Antibody side chains against the penicillinase repressor

The target was the penicillinase repressor from Amnibacterium: MVGRRAHGQLKTTVLTLLREADAPVTARMLLERWPAGDPVPAFTTVITVLTRLQQAGAVERIEGQEARFALRHVAGGVAAESMLAALFESADRGAALMSFAEQLDPRDLDLLRRAVGGPTP

The starting Fv, numbered sequentially along its heavy (HC) and light (LC) chains, was: VH: QVQLVQSGAEVKKPGASVKVSCKASGYTFTSHPMNWVRQAPRQGLEWMGMIFPSDGFTRYAQKFKDRVTMTRDTSTSTVYMELSSLRSEDTAVYYCARGAYSDEADVSFEYWGQGTLVTVSS VL: DIVMTQTPLSLSVTPGQPASISCRSSESLEYDDDDTFLYWYLHKPGQPPQLLIYLASNRASGVPDRFSGSGSGTDFTLKISRVEAEDVGVYYCMQDLLEPPTFGGGTKVEIK

Computed backbone of the complex, before any changes:
């Protein structure tokens, strides 16, 4: 328990390291860059976290002699990437999306509705 | 089939060093890390560290970091573990074990060498 | 380091009868409520350790279905529904969540 402890710390740390990387990274590069003072995950855990993030659509896997991983880029720029990263860090995506939509001002909510192609009169 | 073949048993005096080899076959040598685990008499299993054969990057357990060196030779598909300043409590069977990587995530220490007995006695 | 505690230290089992081995960790082995990084190994006499169960409940390739793993958080169990002569050896739990990976002290299973 030195430093910070909460559910999702491993996933959050992996996403942060991927966000800070200049290029796709291997699982062992994440270990090399693991924050000082945090408990160091086992290598198997890092691989599993990356695999789960890939399956969830947050991370791309790039094949090579060692697989490399990067955050999935989304059209819409840096803001969209930040919002998606926050969503993927959430323990309950449905609740996060509902709360987000409920707190949007009316103009932004209207823009969101148009972007996702929901019913319009 | 994956096969890990280790060097033979060794008898050493306190203060000496030992170097155990582990030759890998049946897979791409550089695709997986190799771990070293030991078992002293009447004791459980203890992880010592691991090496990534592609470039020789290592991670060592804190207990051993000042005495252990892991290396590899990609031309012979062999990893080595050297333990220095041996003590009687280092008497153990030493195993190499292949770690998980890539498409086999979630499976840890699936393949093991046959073990190498190292006896430290005066 | 995460401490792994196994009970019992040994079991003597009549062939064909069930066996149950307990493992407790000093910290939760769950990652983000998704996976539990708990592994079971069998160390048969004269052989290297053999992986039986990974991620608490999944049987490794080639492991008979009489072996099952269960548990979550800090409390885990390996069950053998019917012990056979070939199952004798020392069973170890291991956590592979945090470095260093650590093992339980082992449970010796013998046939009566």
């Amino acid at each position: 328990m030195v430093g910070r402890r909460a559910h999702g710390q491993l996933k959050t740390t992996v996403l942060t390291l991927l966000r800070e990387a200049d290029a796709p990274v291997t699982a062992r590069m994440l270990l090399e860059r693991w924050p000082a003072g945090d408990p160091v995950p086992a290598f198997t855990t890092v691989i599993t976290v990356l695999t789960r993030l890939q399956q969830a659509g947050a991370v791309e896997r790039i094949e090579g002699q060692e697989a490399r991983f990067a955050l999935r880029h989304v059209a819409g720029g840096v803001a969209a990437e930040s919002m998606l990263a926050a969503l993927f860090e959430s323990a309950d995506r449905g609740a996060a999306l509902m709360s987000f939509a409920e707190q949007l001002d009316p103009r932004d909510l209207d823009l969101l509705r148009r972007a996702v192609g929901g019913p319009t009169p | 089939q994956v096969q890990l073949v280790q060097s033979g048993a060794e008898v050493k005096k306190p203060g000496a060093s030992v170097k155990v080899s582990c030759k890998a076959s049946g897979y791409t040598f550089t695709s997986h890390p190799m771990n070293w685990v030991r078992q002293a008499p009447r004791q459980g299993l203890e992880w010592m560290g691991m090496i990534f054969p592609s470039d020789g990057f290592t991670r060592y357990a804190q207990k051993f970091k000042d005495r252990v060196t892991m290396t590899r030779d990609t031309s012979t598909s062999t990893v080595y573990m050297e333990l220095s300043s041996l003590r009687s409590e280092d008497t153990a069977v030493y195993y190499c074990a292949r770690g998980a990587y890539s498409d086999e995530a979630d499976v840890s220490f699936e393949y093991w060498g046959q073990g190498t007995l190292v006896t430290v006695s005066s | 380091d995460i401490v792994m505690t196994q009970t019992p230290l040994s079991l003597s089992v009549t062939p064909g009868q069930p066996a149950s081995i307990s493992c407790r960790s000093s910290e939760s082995l769950e990652y983000d409520d998704d996976d539990t990084f708990l592994y079971w190994y069998l160390h048969k006499p004269g052989q290297p350790p053999q992986l039986l169960i990974y991620l608490a409940s999944n049987r490794a390739s080639g492991v008979p279905d009489r072996f099952s793993g269960s548990g979550s958080g800090t409390d885990f169990t390996l069950k053998i529904s019917r012990v056979e002569a070939e199952d004798v050896g020392v069973y170890y739990c291991m956590q592979d969540l945090l470095e260093p990976p650590t093992f339980g002290g082992g449970t010796k299973v013998e046939i009566k």

Every structure and every verdict on binding here came from computation, not experiment.

The first mutant carried tryptophan in place of HC Phe52, arginine in place of HC Ser102 and phenylalanine in place of LC Tyr31. It underperformed in silico against the starting design, the initial reference. The tryptophan kept target Phe43 but lost Arg28. The arginine paired with target Glu63, yet traded a hydrogen bond to Arg61 for probable charge repulsion.

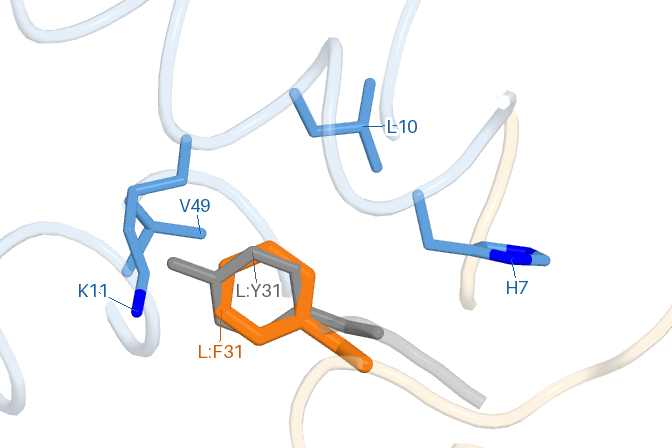
Phenylalanine (orange) in place of LC Tyr31 (gray), with target His7, Leu10, Lys11 and Val49 (blue). Only one of the repeated predictions is pictured each time, with dashes for its possible hydrogen bonds; a bond that most other predictions lack is treated as absent in the text.

With aspartate in place of HC Phe52, leucine in place of HC Arg59 and phenylalanine in place of LC Leu98, the modelled interface deteriorated sharply. No reliable pose emerged. The original residues had packed against target Arg28, Phe43, Leu31 and Pro39, and burying a charge beside that phenylalanine may have been costly.

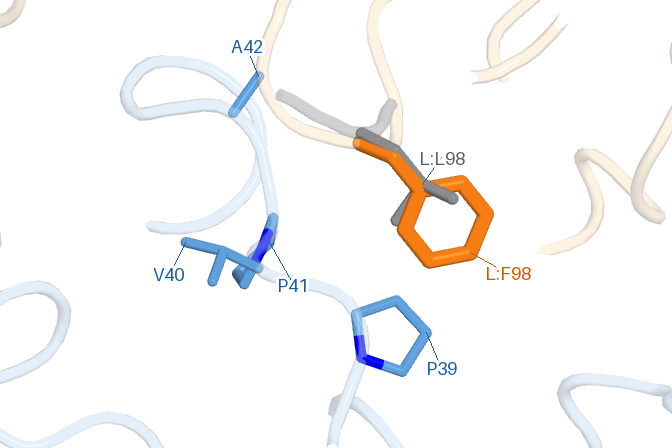
Phenylalanine in place of LC Leu98, with target Pro39 through Ala42.

Valine in place of HC Ala105, with phenylalanine in place of LC Tyr31, was expected to reduce affinity. The valine lost alanine's contact with target Ile47, perhaps fitting poorly. The phenylalanine retained target Leu10, Lys11 and Val49 and added His7, although neighbouring LC Asp32 stopped packing against that lysine.

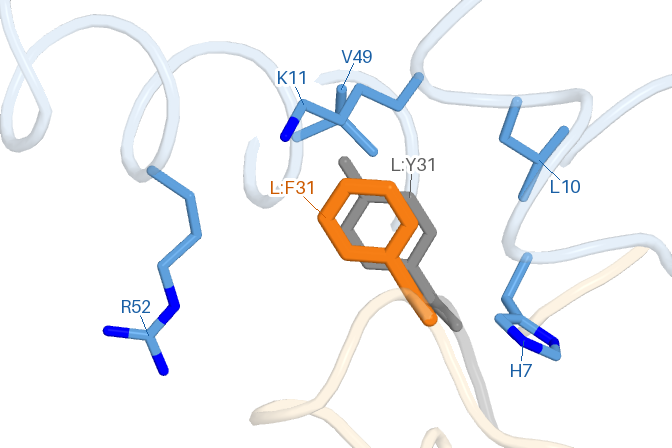
Phenylalanine in place of LC Tyr31, with target His7, Leu10, Lys11, Val49 and Arg52.

Asparagine in place of HC Ser54 and threonine in place of LC Phe37 underperformed in silico. The asparagine gained a hydrogen bond to target Glu66, but the small threonine gave up the ring's packing against target Thr45 and Thr48.

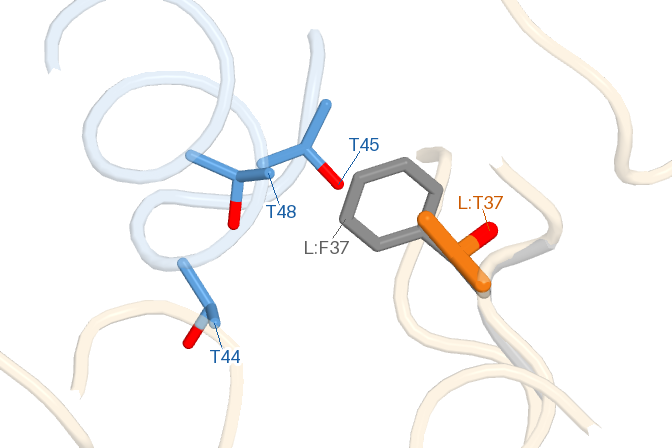
Threonine in place of LC Phe37, with target Thr44, Thr45 and Thr48.

Lysine in place of HC Arg59, with tyrosine in place of LC Asp96, was expected to reduce affinity greatly. The antibody could not be placed with confidence. The aspartate had hydrogen-bonded to target Thr44 and Thr45, an arrangement a bulky ring might disrupt.

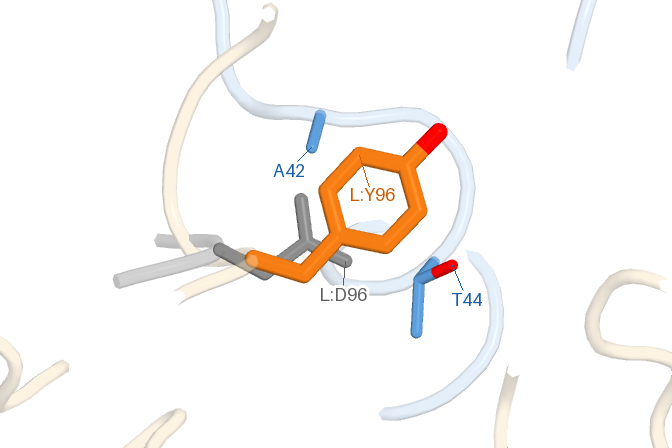
Tyrosine in place of LC Asp96, with target Ala42 and Thr44.

Next came glutamate in place of HC Asp106 and arginine in place of LC Glu99, and the modelled interface deteriorated. The glutamate preserved the salt bridge to target Arg52, and the arginine kept the backbone hydrogen bond to target Val40. The contacts left the decline unexplained.

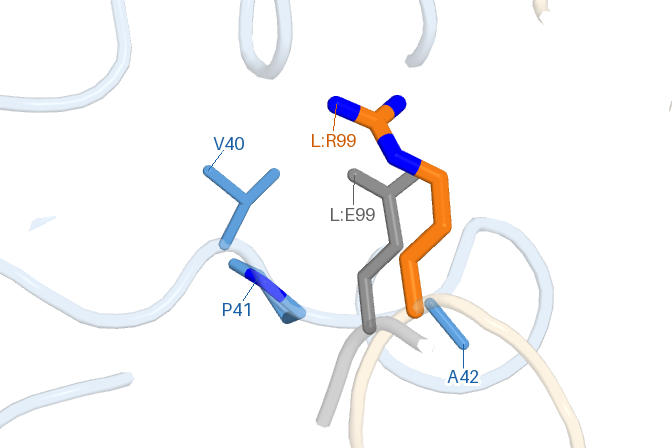
Arginine in place of LC Glu99, with target Val40, Pro41 and Ala42.

A mutant with isoleucine in place of LC Leu97 and tyrosine in place of LC Leu98 underperformed in silico. The isoleucine preserved backbone bonds to target Ala42 and Thr45, while the tyrosine reached beyond target Pro39 to Arg5 and Pro41. Losses elsewhere, including HC Ser102's bond to target Arg61, possibly outweighed that gain.

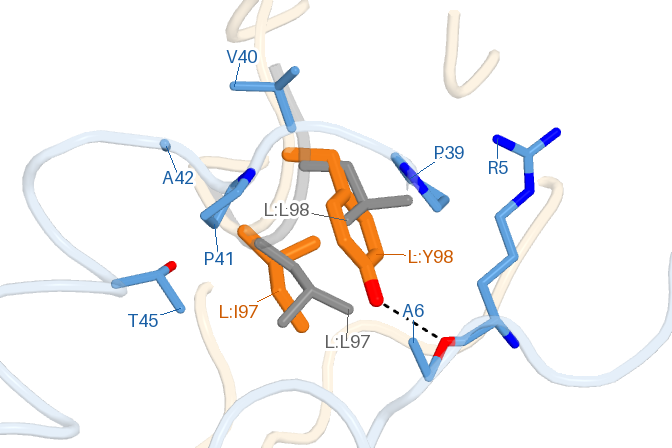
Isoleucine and tyrosine in place of LC Leu97 and Leu98, with target Arg5, Pro39, Pro41 and Thr45.

With serine in place of HC Asp55 and leucine in place of LC Pro101, the modelled interface improved, and this mutant became the reference. A salt bridge to target Arg28 gave way to packing, and the leucine grazed target Ala42. HC Phe52 gained target Leu31, while HC Asp106 lost its bridge to target Arg52. Charged groups pay to shed water, so these bridges may have been worth little.

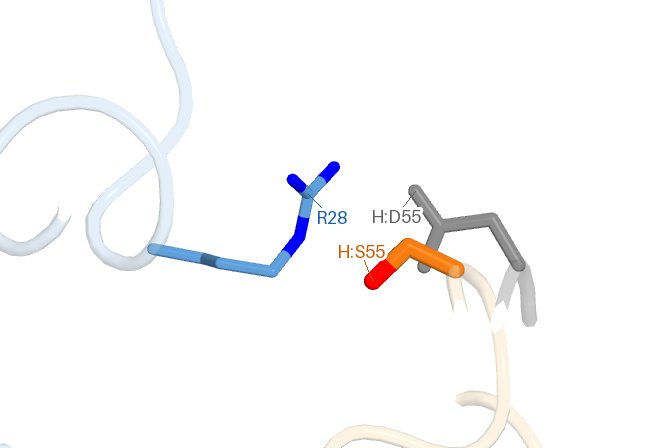
Serine in place of HC Asp55, with target Arg28.

Valine in place of HC Ser102 and tyrosine in place of LC Leu97 were together expected to enhance affinity, and both were carried forward. Where serine had hydrogen-bonded to target Arg61, valine nestled against Ile47, Arg61 and Phe69, suggesting a patch suited to nonpolar groups. The tyrosine kept its backbone bonds and exchanged contact with target His7 for packing against Leu10 and Thr45.

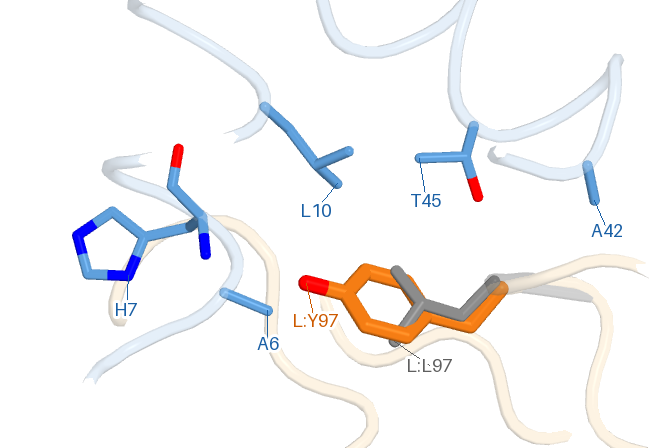
Tyrosine in place of LC Leu97, with target His7, Leu10, Ala42 and Thr45.

Tyrosine in place of HC Ala100, methionine in place of HC Tyr101 and isoleucine in place of LC Leu98 underperformed the new reference in silico. The tyrosine extended alanine's contact with target Thr44 to Ile47, and the methionine stayed peripheral. The isoleucine loosened contact with target Pro39, perhaps because it branches closer to the backbone.

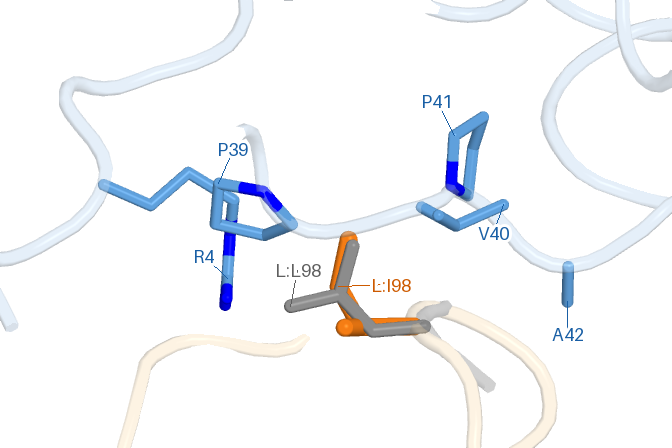
Isoleucine in place of LC Leu98, with target Arg4 and Pro39 through Ala42.

Methionine in place of LC Glu30 and arginine in place of LC Tyr39 left predicted affinity about level, and neither was kept. Before and after, these positions only brushed target His7 and Thr44, respectively, which probably explained the indifference.

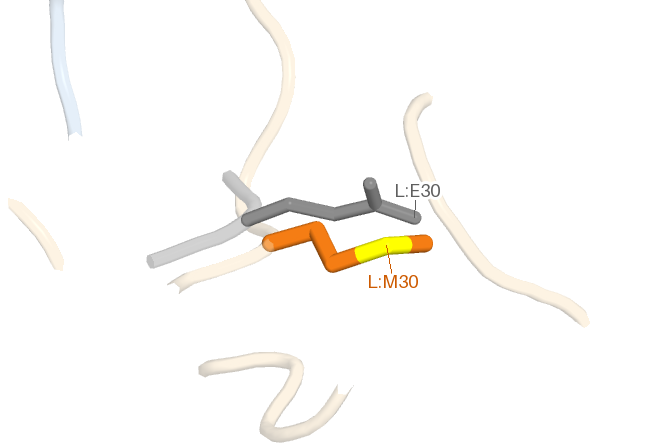
Methionine in place of LC Glu30, with no target residue near enough to show.

With glutamate in place of HC Ser55 and lysine in place of LC Asp96, the modelled interface deteriorated. The glutamate restored the salt bridge to target Arg28 but sat near the like-charged Glu66. The lysine still bonded to target Thr44, yet the pose shifted, and HC Phe52 and Phe57 lost target Arg28 and Glu32, respectively.

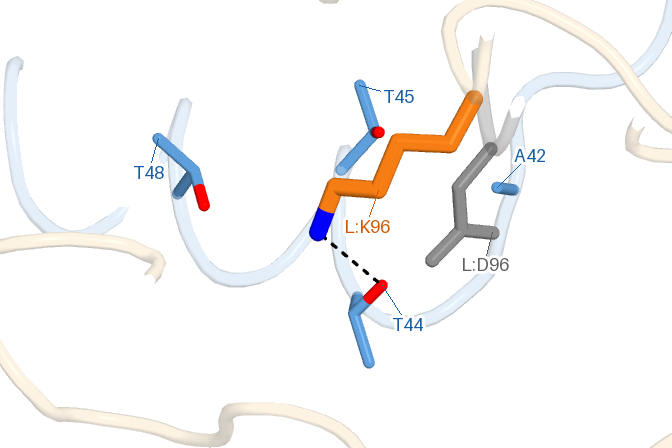
Lysine in place of LC Asp96, with target Ala42, Thr44, Thr45 and Thr48.

Glycine in place of HC Tyr101, leucine in place of LC Phe37 and phenylalanine in place of LC Tyr97 roughly matched the reference in silico and were not adopted. The glycine removed a ring that had scarcely met the target. The phenylalanine reproduced tyrosine's contacts, suggesting a dispensable hydroxyl. The leucine surrendered packing against target Thr44, Thr45 and Thr48, so a ring there seemed inessential in this combination.

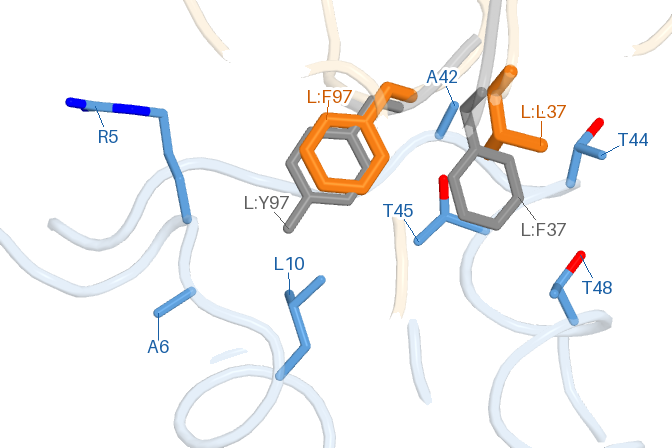
Leucine and phenylalanine in place of LC Phe37 and Tyr97, with target Leu10, Thr44, Thr45 and Thr48.

Aspartate in place of HC Val102, with threonine in place of LC Asp96, underperformed badly in silico. Valine's packing against target Ile47, Arg61 and Phe69 disappeared, and the aspartate formed no salt bridge in return. The threonine lost the hydrogen bond to target Thr44, and the antibody shifted. Either change could have been responsible.

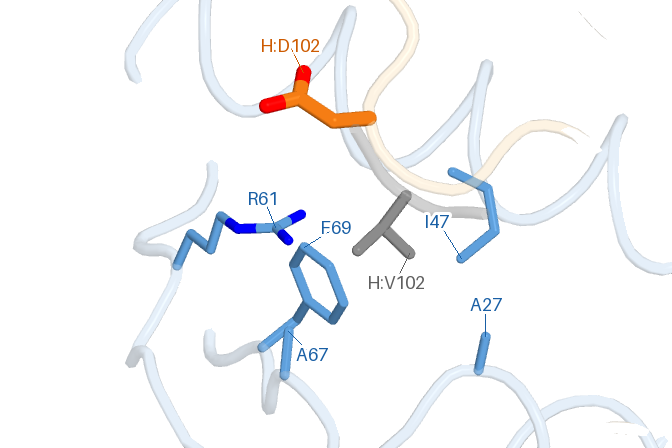
Aspartate in place of HC Val102, with target Ile47, Arg61 and Phe69.

Aspartate in place of HC Ser31, proline in place of HC Ala100 and serine in place of HC Tyr101 outperformed the reference in silico, and all were retained. The proline lay against target Thr44 and Ile47, whereas alanine had reached only the former, and it may also have stiffened the loop. The aspartate made no lasting contact and the serine merely skimmed target Ile47, but no change could be credited alone.

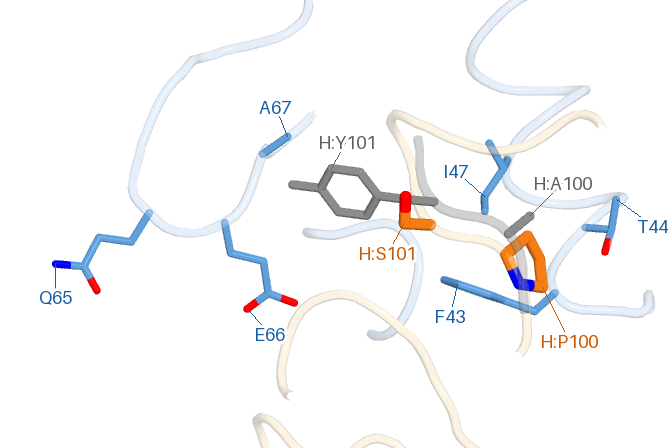
Proline and serine in place of HC Ala100 and Tyr101, with target Phe43, Thr44 and Ile47.

Tyrosine in place of HC Ser55, threonine in place of HC Pro100 and tryptophan in place of HC Val102 were expected to reduce affinity severely. The tyrosine lost serine's hydrogen bond to target Arg28, and the threonine lost proline's packing. The tryptophan left target Phe69 for Arg61, Glu66 and Ala67, perhaps being too large for valine's niche.

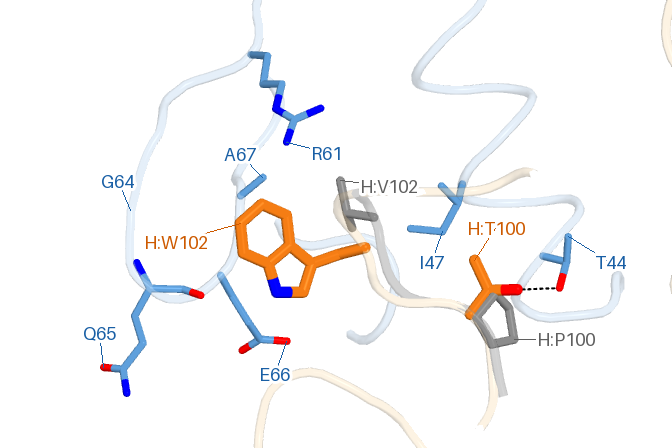
Threonine and tryptophan in place of HC Pro100 and Val102, with target Thr44, Ile47, Arg61 and Glu66.

The best design combined HC Asp31, Ser55, Pro100, Ser101 and Val102 with LC Tyr97 and Leu101. It far outperformed the start in silico, with a confidently predicted interface, and its sequence was: VH: QVQLVQSGAEVKKPGASVKVSCKASGYTFTDHPMNWVRQAPRQGLEWMGMIFPSSGFTRYAQKFKDRVTMTRDTSTSTVYMELSSLRSEDTAVYYCARGPSVDEADVSFEYWGQGTLVTVSS VL: DIVMTQTPLSLSVTPGQPASISCRSSESLEYDDDDTFLYWYLHKPGQPPQLLIYLASNRASGVPDRFSGSGSGTDFTLKISRVEAEDVGVYYCMQDYLEPLTFGGGTKVEIK

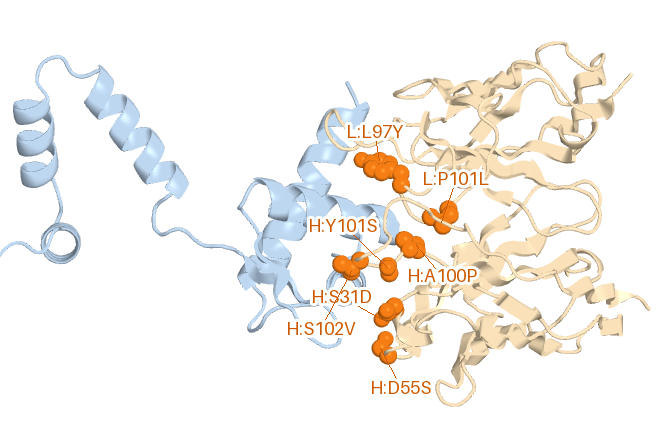
The final complex, with the target pale blue, the binder pale orange and changed side chains as orange spheres.

Overall, the predictions favored aromatic HC Phe52 and Phe57 over the target surface formed by Arg28, Leu31 and Phe43, with small, neutral HC Ser55 alongside. They favored compact nonpolar residues in the third heavy-chain loop: HC Pro100 and Ala105 against target Ile47, and HC Val102 against target Phe69. Salt bridges persisted from HC Asp103 to target Arg61 and from LC Asp35 to target Arg52.

On the light chain, the models preferred LC Asp96 bonded to target Thr44, an aromatic ring at LC position 97 against target Leu10, and LC Leu98 against target Pro39. Backbone bonds tied this loop to target Val40 and Ala42, while LC Tyr31 and Phe37 covered the target helix around Thr48 and Val49.

The predictions disfavored mutants that replaced HC Phe52 or LC Tyr31, Asp96 or Leu98, or that put charge or bulk at HC positions 55 and 102. Because changes always came in groups, each single-position preference remained an inference.